# Editing a nanobody against an acyl carrier protein

The starting design is a 116-residue nanobody (VHH) whose three binding loops, the CDRs, sit against a largely helical patch of an acyl carrier protein from Hyphomicrobiales.

Target sequence: MIDRIRALLEQQPMISLDFSTITDDTNLYDAGLTSFATVQVMLALEEEFNIEFPEAMLTRRTFSSLSNVADAVSRLTQQAA

Starting nanobody: QVQLVESGGGLVQPRGSLRLSCAASGFPVDLLIVSWYRQAPGKEREMVSTIRAGTGRTNYSDSVKGRFTISRDNAKNTVYLHMNSLKPEDTAVYYCNAHLLDESPWGQGTQVTVSS

This is the structural model for those sequences.
């Protein structure tokens, strides 16, 4: 899950993070993720995994690390099954 | 940076209609996730409707389903709340706000009053 999410985000042109320095628990906002890029991350994840983030998950914390993103996506894909 | 300004509130009779506007600046509205909220006196602010970035998919609270419609006009950079079949219980200050933004302060809102 995390490796797939990492690969997806590395391909997004609006995300200008150095993923060679990003661990699974690195705070992405501290590493330079902007609010604009966060919305694009959400949209890319919804398309890739065929999911919809509920309003309760639309918080900055949900997208604050690869681990947090993976936890949210895993929960949604398991519920959709 | 992103500013959202509410307008279009007023006094309306029961079963009447009203259109609220949420004018966005500093960011393209079709790249925002915008929700309308309302707060009646002595109550907590509650979410009414959401329009999502990209596809423009919409959600509604159970209390307004079938009566309210959220929409977006990208040319005017504005989100609308079309309110129909208004009831006195819809009386509140209405706010729009965007999700996932670090800097999305609440505006003053727009008052909607449905007289009995």
């Amino acid at each position: 899950m995390i490796d797939r999410i990492r690969a997806l985000l590395e391909q997004q042109p609006m995300i200008s993070l150095d993923f060679s320095t990003i661990t699974d628990d690195t705070n992405l906002y501290d590493a330079g993720l902007t609010s604009f890029a966060t919305v694009q991350v959400m949209l890319a994840l919804e398309e890739e995994f065929n999911i919809e983030f509920p309003e309760a998950m639309l918080t900055r914390r949900t997208f604050s690390s690869l681990s947090n993103v993976a936890d949210a996506v895993s929960r949604l894909t398991q519920q959709a099954a | 940076q992103v500013q959202l300004v509410e307008s279009g509130g007023g006094l309306v009779q029961p079963r009447g209609s009203l259109r609220l506007s949420c004018a966005a600046s500093g960011f393209p509205v079709d790249l925002l996730i915008v929700s309308w909220y309302r707060q009646a006196p002595g109550k907590e602010r509650e979410m009414v409707s959401t329009i999502r970035a990209g596809t423009g998919r919409t959600n509604y609270s159970d209390s307004v389903k079938g009566r309210f419609t959220i929409s977006r006009d990208n040319a005017k950079n504005t989100v609308y709340l079309h309110m129909n079949s208004l009831k006195p219980e819809d009386t509140a200050v209405y706010y729009c706000n965007a999700h996932l933004l670090d800097e999305s302060p609440w505006g003053q809102g727009t008052q909607v009053t449905v007289s009995s």

Every structure here, and every verdict on whether a change helps, harms or maintains binding, is computed rather than measured. Residues are numbered sequentially along each chain, without an antibody numbering scheme.

In CDR1, the binder's F27 and L31 rest on target F36, while I33 meets target M42. CDR2 supplies positive charge: R52 forms salt bridges with target E46 and E52, and R57 also pairs with E52. In CDR3, L100 nestles among target T38, V39, L58, T59 and F63. Beside it, H99 touches target L58, L101 touches target S35, and D102 forms a salt bridge with target R60. The framework adds M47, against target E55.

Each step makes one replacement in the nanobody and is compared with the template, the best design so far.

## Step 1: D30E

With D30E in CDR1, the design ranks higher and becomes the template. Glutamate keeps the negative charge and adds one carbon of reach, but neither residue holds a steady contact with the target, so direct contacts don't explain the gain. The new template's model does differ in CDR3, where L101 now makes broader contact than L100.

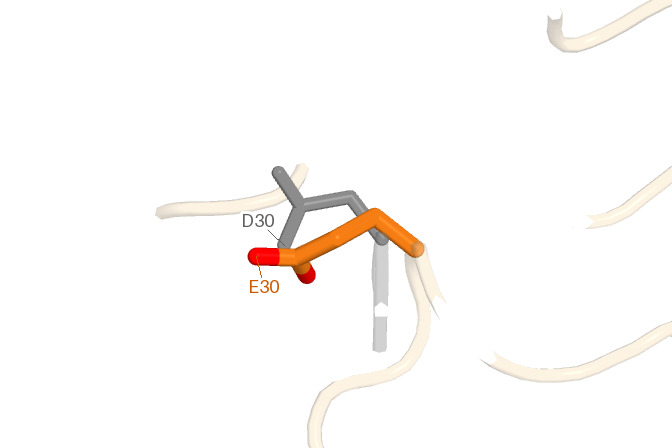
D30E, with the old side chain gray and the new one orange; target residues are blue in the close-ups, though none is near enough to appear here. These views use one predicted model apiece and draw its polar contacts as dashes; some don't hold up in repeat predictions, and the text doesn't count them.

## Step 2: P28Y

Putting tyrosine in place of the binder's P28 gives a far poorer predicted binder. The proline lies against target F36, whereas the variant cannot be placed on the target with confidence. Proline is compact and restricts the backbone, so a large aromatic may both crowd F36 and loosen CDR1. P28 stays.

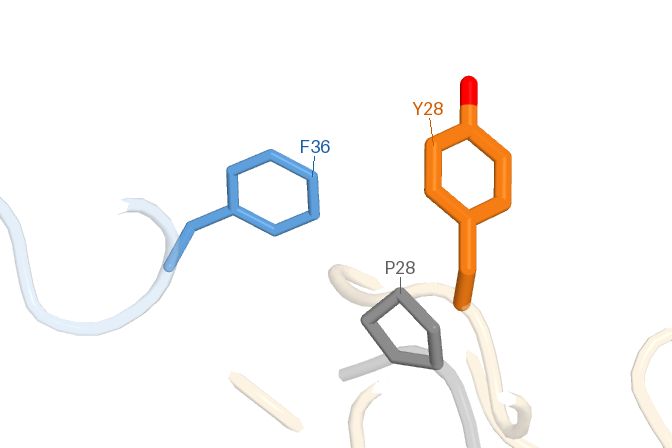
P28Y beside target F36.

## Step 3: L101F

L101F, in CDR3, is far inferior by the score and is dropped. In the template, the leucine fits among target S35, T38, T59 and R60. With phenylalanine, no reliable pose emerges. Both side chains are hydrophobic, which suggests that the shape of the broad, flat ring is the difficulty.

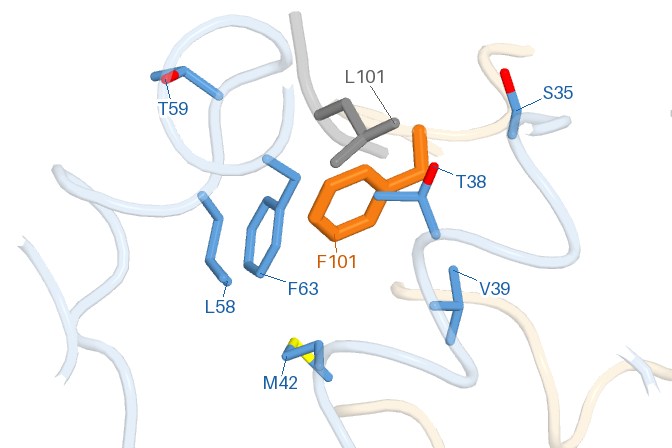
L101F with target S35, T38, V39, M42, L58, T59 and F63.

## Step 4: L100D

The neighboring replacement, L100D, is predicted to diminish binding sharply. L100 only grazes target V39 in the template, yet aspartate leaves the whole complex uncertain. So small a contact hardly explains the loss. A charge may be costly beside this nonpolar surface, or the leucine may help shape CDR3. The template keeps L100.

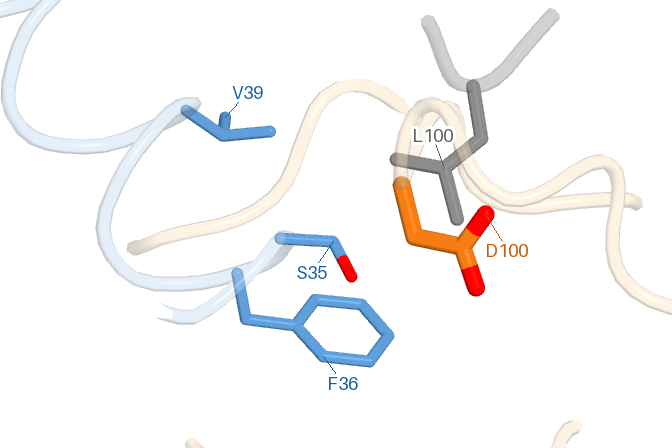
L100D near target S35, F36 and V39.

## Step 5: L31F

Changing the binder's L31 to phenylalanine makes the design rank far lower, so the leucine remains. L31 sits snugly against target F36, V39 and Q40, while F31 merely brushes the last two. The nanobody also shifts: its F27 loses target S35 and V39, and its P28 loses target F36. The larger ring appears to unseat CDR1 from the helix.

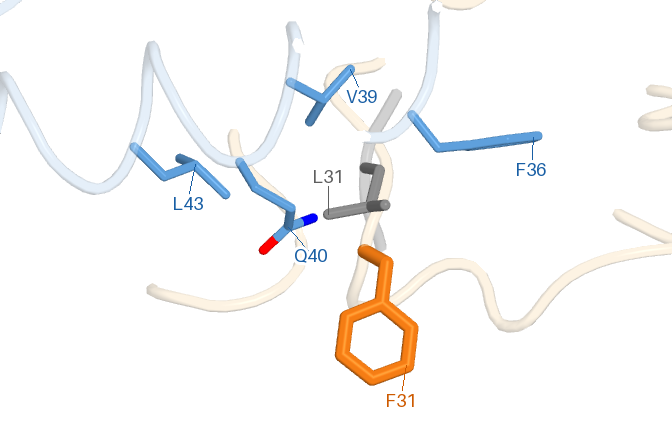
L31F alongside target F36, V39, Q40 and L43.

## Step 6: G54S

G54S in CDR2 makes a much poorer predicted binder and is set aside. Glycine has only a glancing contact with target L43, and the serine variant has no dependable placement. Glycine tolerates tight spaces and backbone angles that other residues resist, and either property could matter in this loop.

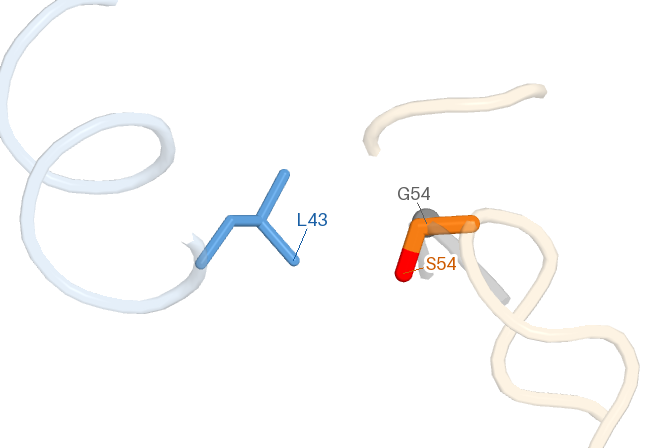
G54S next to target L43.

## Step 7: L101I

With isoleucine at binder position 101, the design ranks far below the template. Leucine's contacts with target S35, T38, T59 and R60 give way to an arrangement too uncertain to interpret. Isoleucine is the same size but branches nearer the backbone, so hydrophobic volume alone seems insufficient here. The leucine is kept.

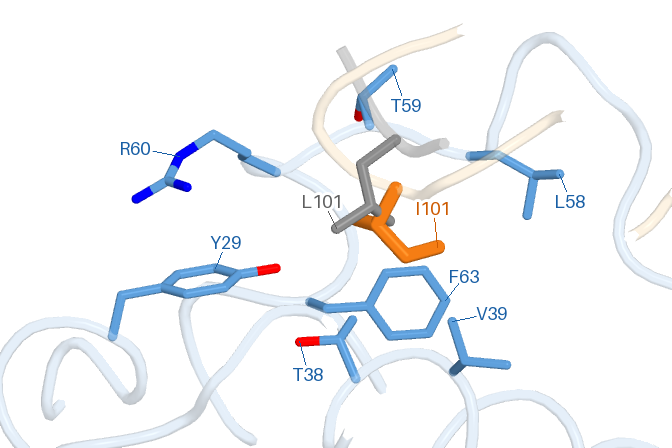
L101I among target Y29, T38, V39, L58, T59, R60 and F63.

## Step 8: D102E

By the score, D102E in CDR3 is greatly inferior, and the template is unchanged. Aspartate lies against target T59 and R60 and hydrogen-bonds to the R60 backbone. Glutamate still touches R60, but makes a backbone hydrogen bond with target S35 in a shifted pose.

Binder I33 gains target M42, and binder L100 gains target T38 and V39. Meanwhile F27 leaves target S35 and V39, and P28 leaves target F36. The new contacts apparently fail to repay those lost.

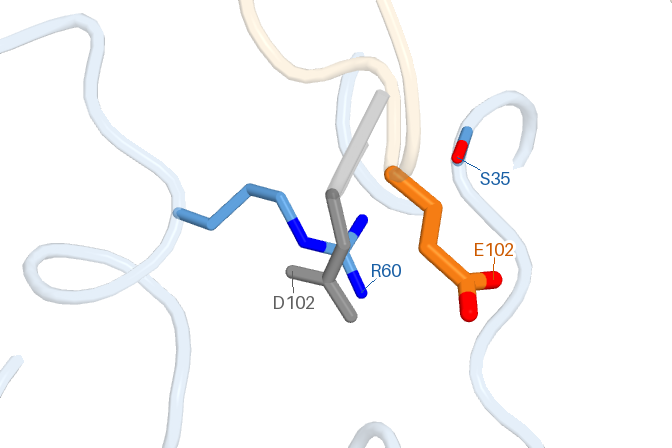
D102E with target S35 and R60, the old binder laid onto the new pose.

## Step 9: L101N

A steep drop in predicted binding follows L101N, which is discarded. Asparagine roughly resembles leucine in outline, but brings a polar amide to the spot among target S35, T38, T59 and R60, and the model settles on no trustworthy pose. The site probably favors a nonpolar surface over a group that needs hydrogen-bond partners.

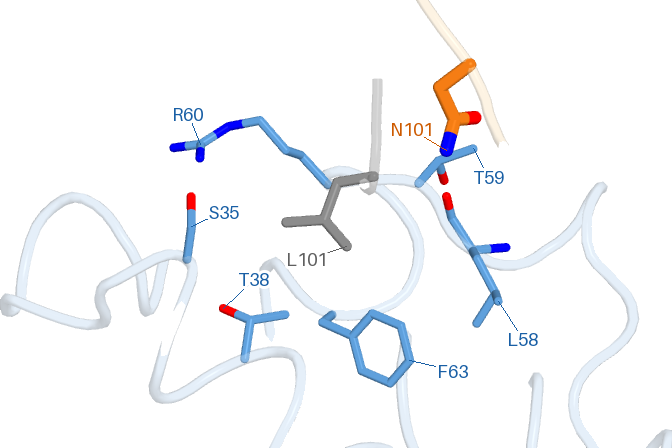
L101N laid onto the earlier design's pose, with target S35, T38, L58, T59, R60 and F63.

## Step 10: A53P

A53P in CDR2 yields a better predicted binder and joins D30E in the template. Alanine lightly touches target L43, and proline makes similarly faint contact with both M42 and L43. Elsewhere, binder I33 gains a contact with target E55. With so little added directly, the benefit may come from proline holding the loop in a suitable shape, right beside the binder's salt-bridging R52.

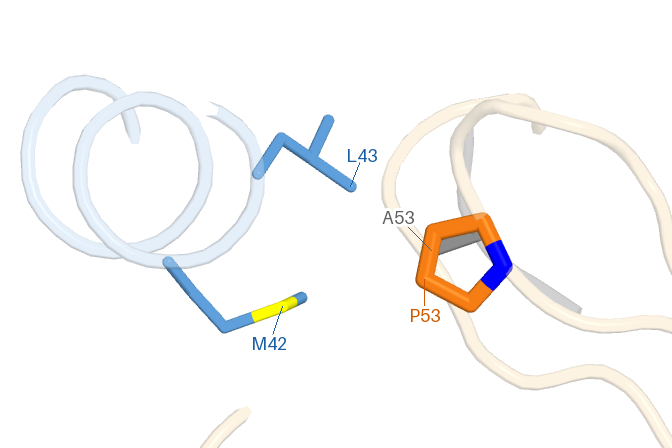
A53P beside target M42 and L43.

## Step 11: L101G

Removing the side chain with L101G leaves the design far inferior by the score. Leucine reaches target S35, T38, T59 and R60, while the glycine variant cannot be positioned reliably. Glycine presumably leaves that space empty and makes CDR3 more flexible. The replacement is not carried forward.

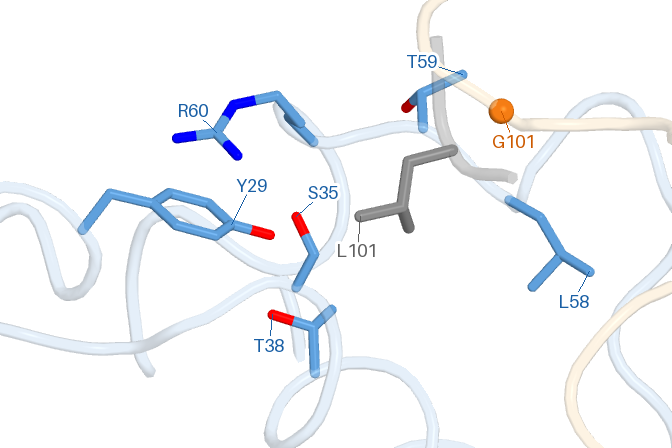
L101G laid onto the earlier design's pose, with target Y29, S35, T38, L58, T59 and R60.

## Step 12: F27I

In CDR1, F27I ranks much lower, so phenylalanine stays. Its ring spans target S35, F36 and V39, about one turn of helix, whereas isoleucine just skims F36. The shorter, branched side chain is still hydrophobic, but seems to lack the reach and flat face needed to cover this patch.

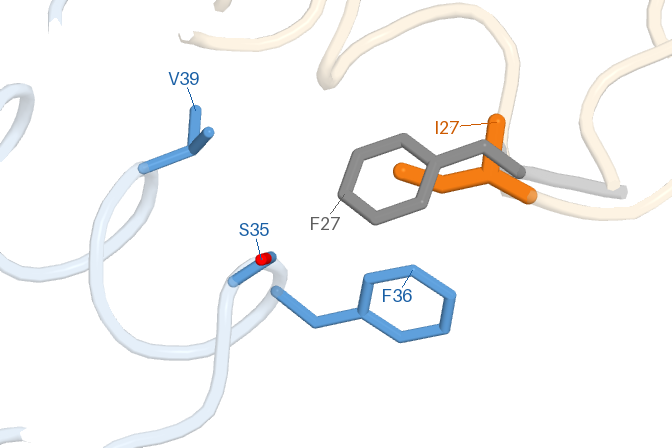
F27I with target S35, F36 and V39.

## Step 13: H99Y

H99Y in CDR3 is predicted to diminish binding and is not adopted. Histidine rests against target E55 and hydrogen-bonds both to it and to the backbone of target L58. Tyrosine touches both residues and keeps the backbone bond, but loses the bond to E55.

Further along the loop, L101 loses target T59 and R60, and D102 trades its packing against R60 for T59. The longer side chain may cost a well-placed polar contact while also displacing its neighbors.

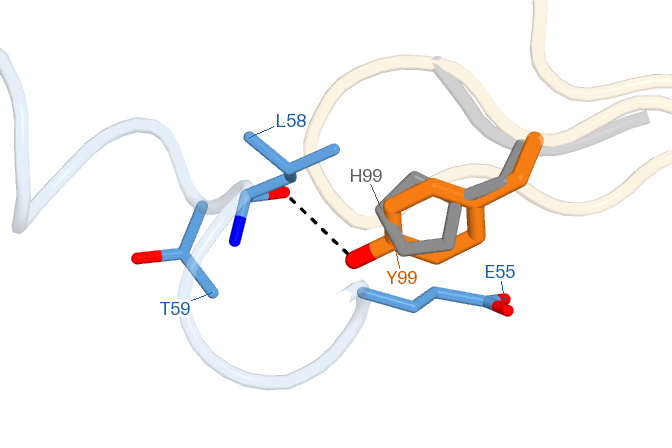
H99Y near target E55, L58 and T59.

## Step 14: F27Y

Adding a hydroxyl through F27Y produces a far poorer predicted binder. Of the phenylalanine's target partners, S35, F36 and V39, tyrosine retains only F36, and the nanobody moves. Binder I33 exchanges target E55 for V39 and M42, and binder L100 gains target T38. However, L31 loses target V39, and H99 loses its hydrogen bond to target E55. The polar tip may not fit where the plain ring does, and F27 is retained.

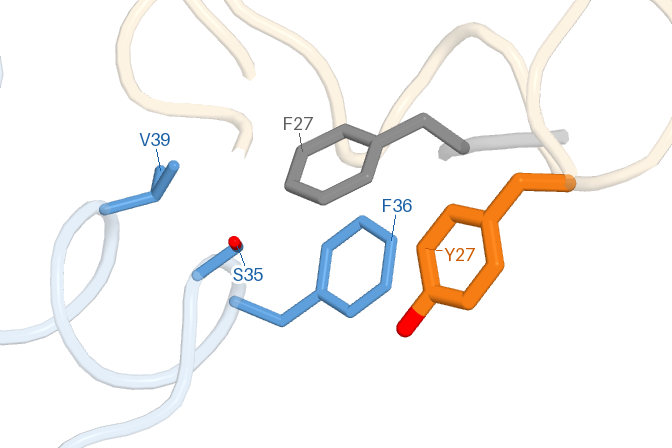
F27Y alongside target S35, F36 and V39.

## Step 15: L101F

Tried on the template that now carries A53P, L101F again ranks far lower and is dropped. This time there is a pose to inspect. The ring keeps leucine's contacts with target T38 and T59, gives up S35 and R60, and reaches V39, L58 and F63. These hydrophobic partners look suitable, so the contacts alone don't explain the size of the loss.

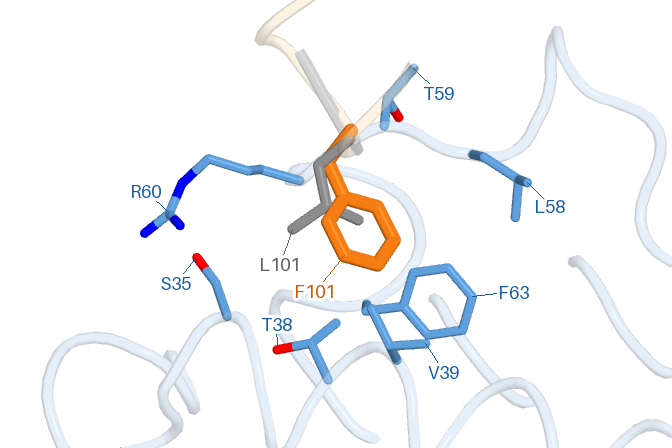
L101F among target S35, T38, V39, L58, T59, R60 and F63.

## Step 16: F27K

Lysine at binder position 27 is expected to diminish binding greatly. The template's ring covers target S35, F36 and V39, but F27K yields no convincing docked arrangement. A flexible, charged side chain is probably a poor match for this mostly nonpolar stretch of helix. The template stands.

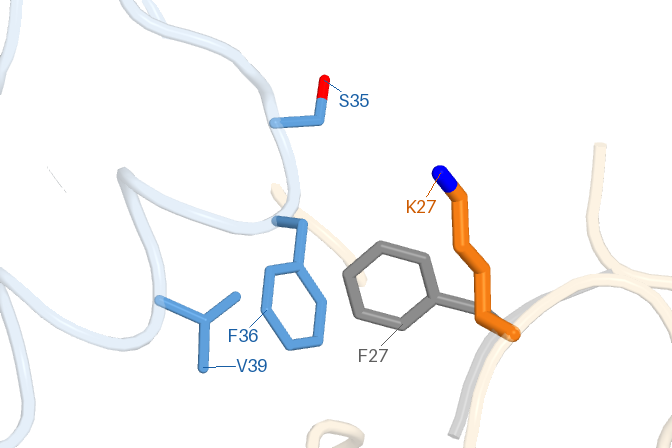
F27K near target S35, F36 and V39.

## Step 17: L101V

L101V is inferior by the score, though less so than the other replacements at this position. Valine keeps target T38, T59 and R60, and swaps S35 for L58. Around it, binder H99 gains packing against target L58, L100 meets target S35, and D102 forms a salt bridge with target R60. These adjustments may partly compensate for the shorter side chain. Since valine and isoleucine both branch near the backbone, branching alone cannot explain their different results. Leucine stays.

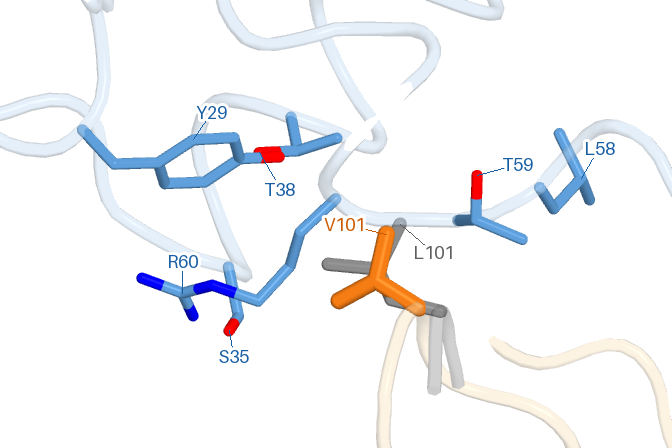
L101V with target Y29, S35, T38, L58, T59 and R60.

## Step 18: G54F

G54F in CDR2 ranks far lower and is rejected. Phenylalanine turns glycine's faint touch on target L43 into a full contact, and binder D102 gains target T59, so the contacts don't account for the drop. Because small, polar serine also fares badly, the loop may depend on glycine's backbone freedom.

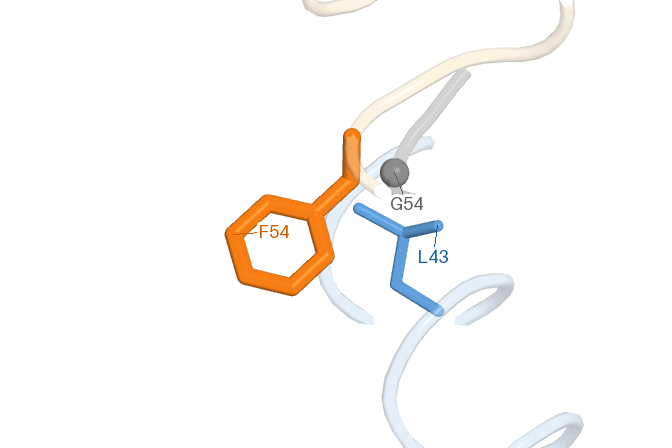
G54F beside target L43.

## The resulting design

The best design carries D30E and A53P. It ranks far higher than the starting nanobody, and its predicted interface is moderately confident. Neither new side chain makes substantial contact with the target, which suggests that both act indirectly.

Final nanobody: QVQLVESGGGLVQPRGSLRLSCAASGFPVELLIVSWYRQAPGKEREMVSTIRPGTGRTNYSDSVKGRFTISRDNAKNTVYLHMNSLKPEDTAVYYCNAHLLDESPWGQGTQVTVSS

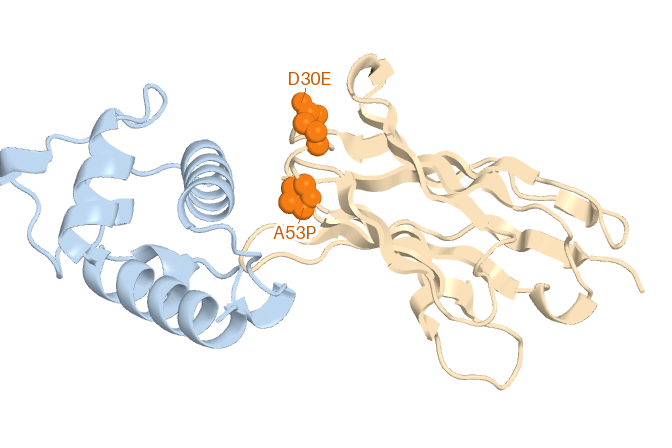
The whole final complex, with the target pale blue, the binder pale orange and the side chains from D30E and A53P as orange spheres.

## What this target wants from a binder

The predictions favor closely fitted nonpolar side chains on the target helix around F36 and V39: a plain aromatic ring at binder position 27, proline at 28 and leucine at 31. In CDR3, they favor leucine at 101, between target S35, T38, T59 and R60, over every larger, smaller, reshaped or polar alternative tried.

Polar contacts complete the modelled interface. Histidine at binder position 99 hydrogen-bonds to target E55 and the L58 backbone, and the short aspartate at 102 bonds to the backbone of target R60. Binder R52 and R57 bring positive charge to the target's acidic E46 and E52 patch, while binder I33 lies against target E55 and L58. Those three binder positions were never varied, so their importance is inferred from contacts alone.

At the margins, the predictions favor glutamate at binder position 30, proline at 53 and glycine at 54. They disfavor lysine at 27, aspartate at 100 and extra bulk at the main contact positions, even when a replacement looks conservative or adds contacts. For this nanobody, they point toward preserving the residues that already fit and seeking gains in the loop positions beside them.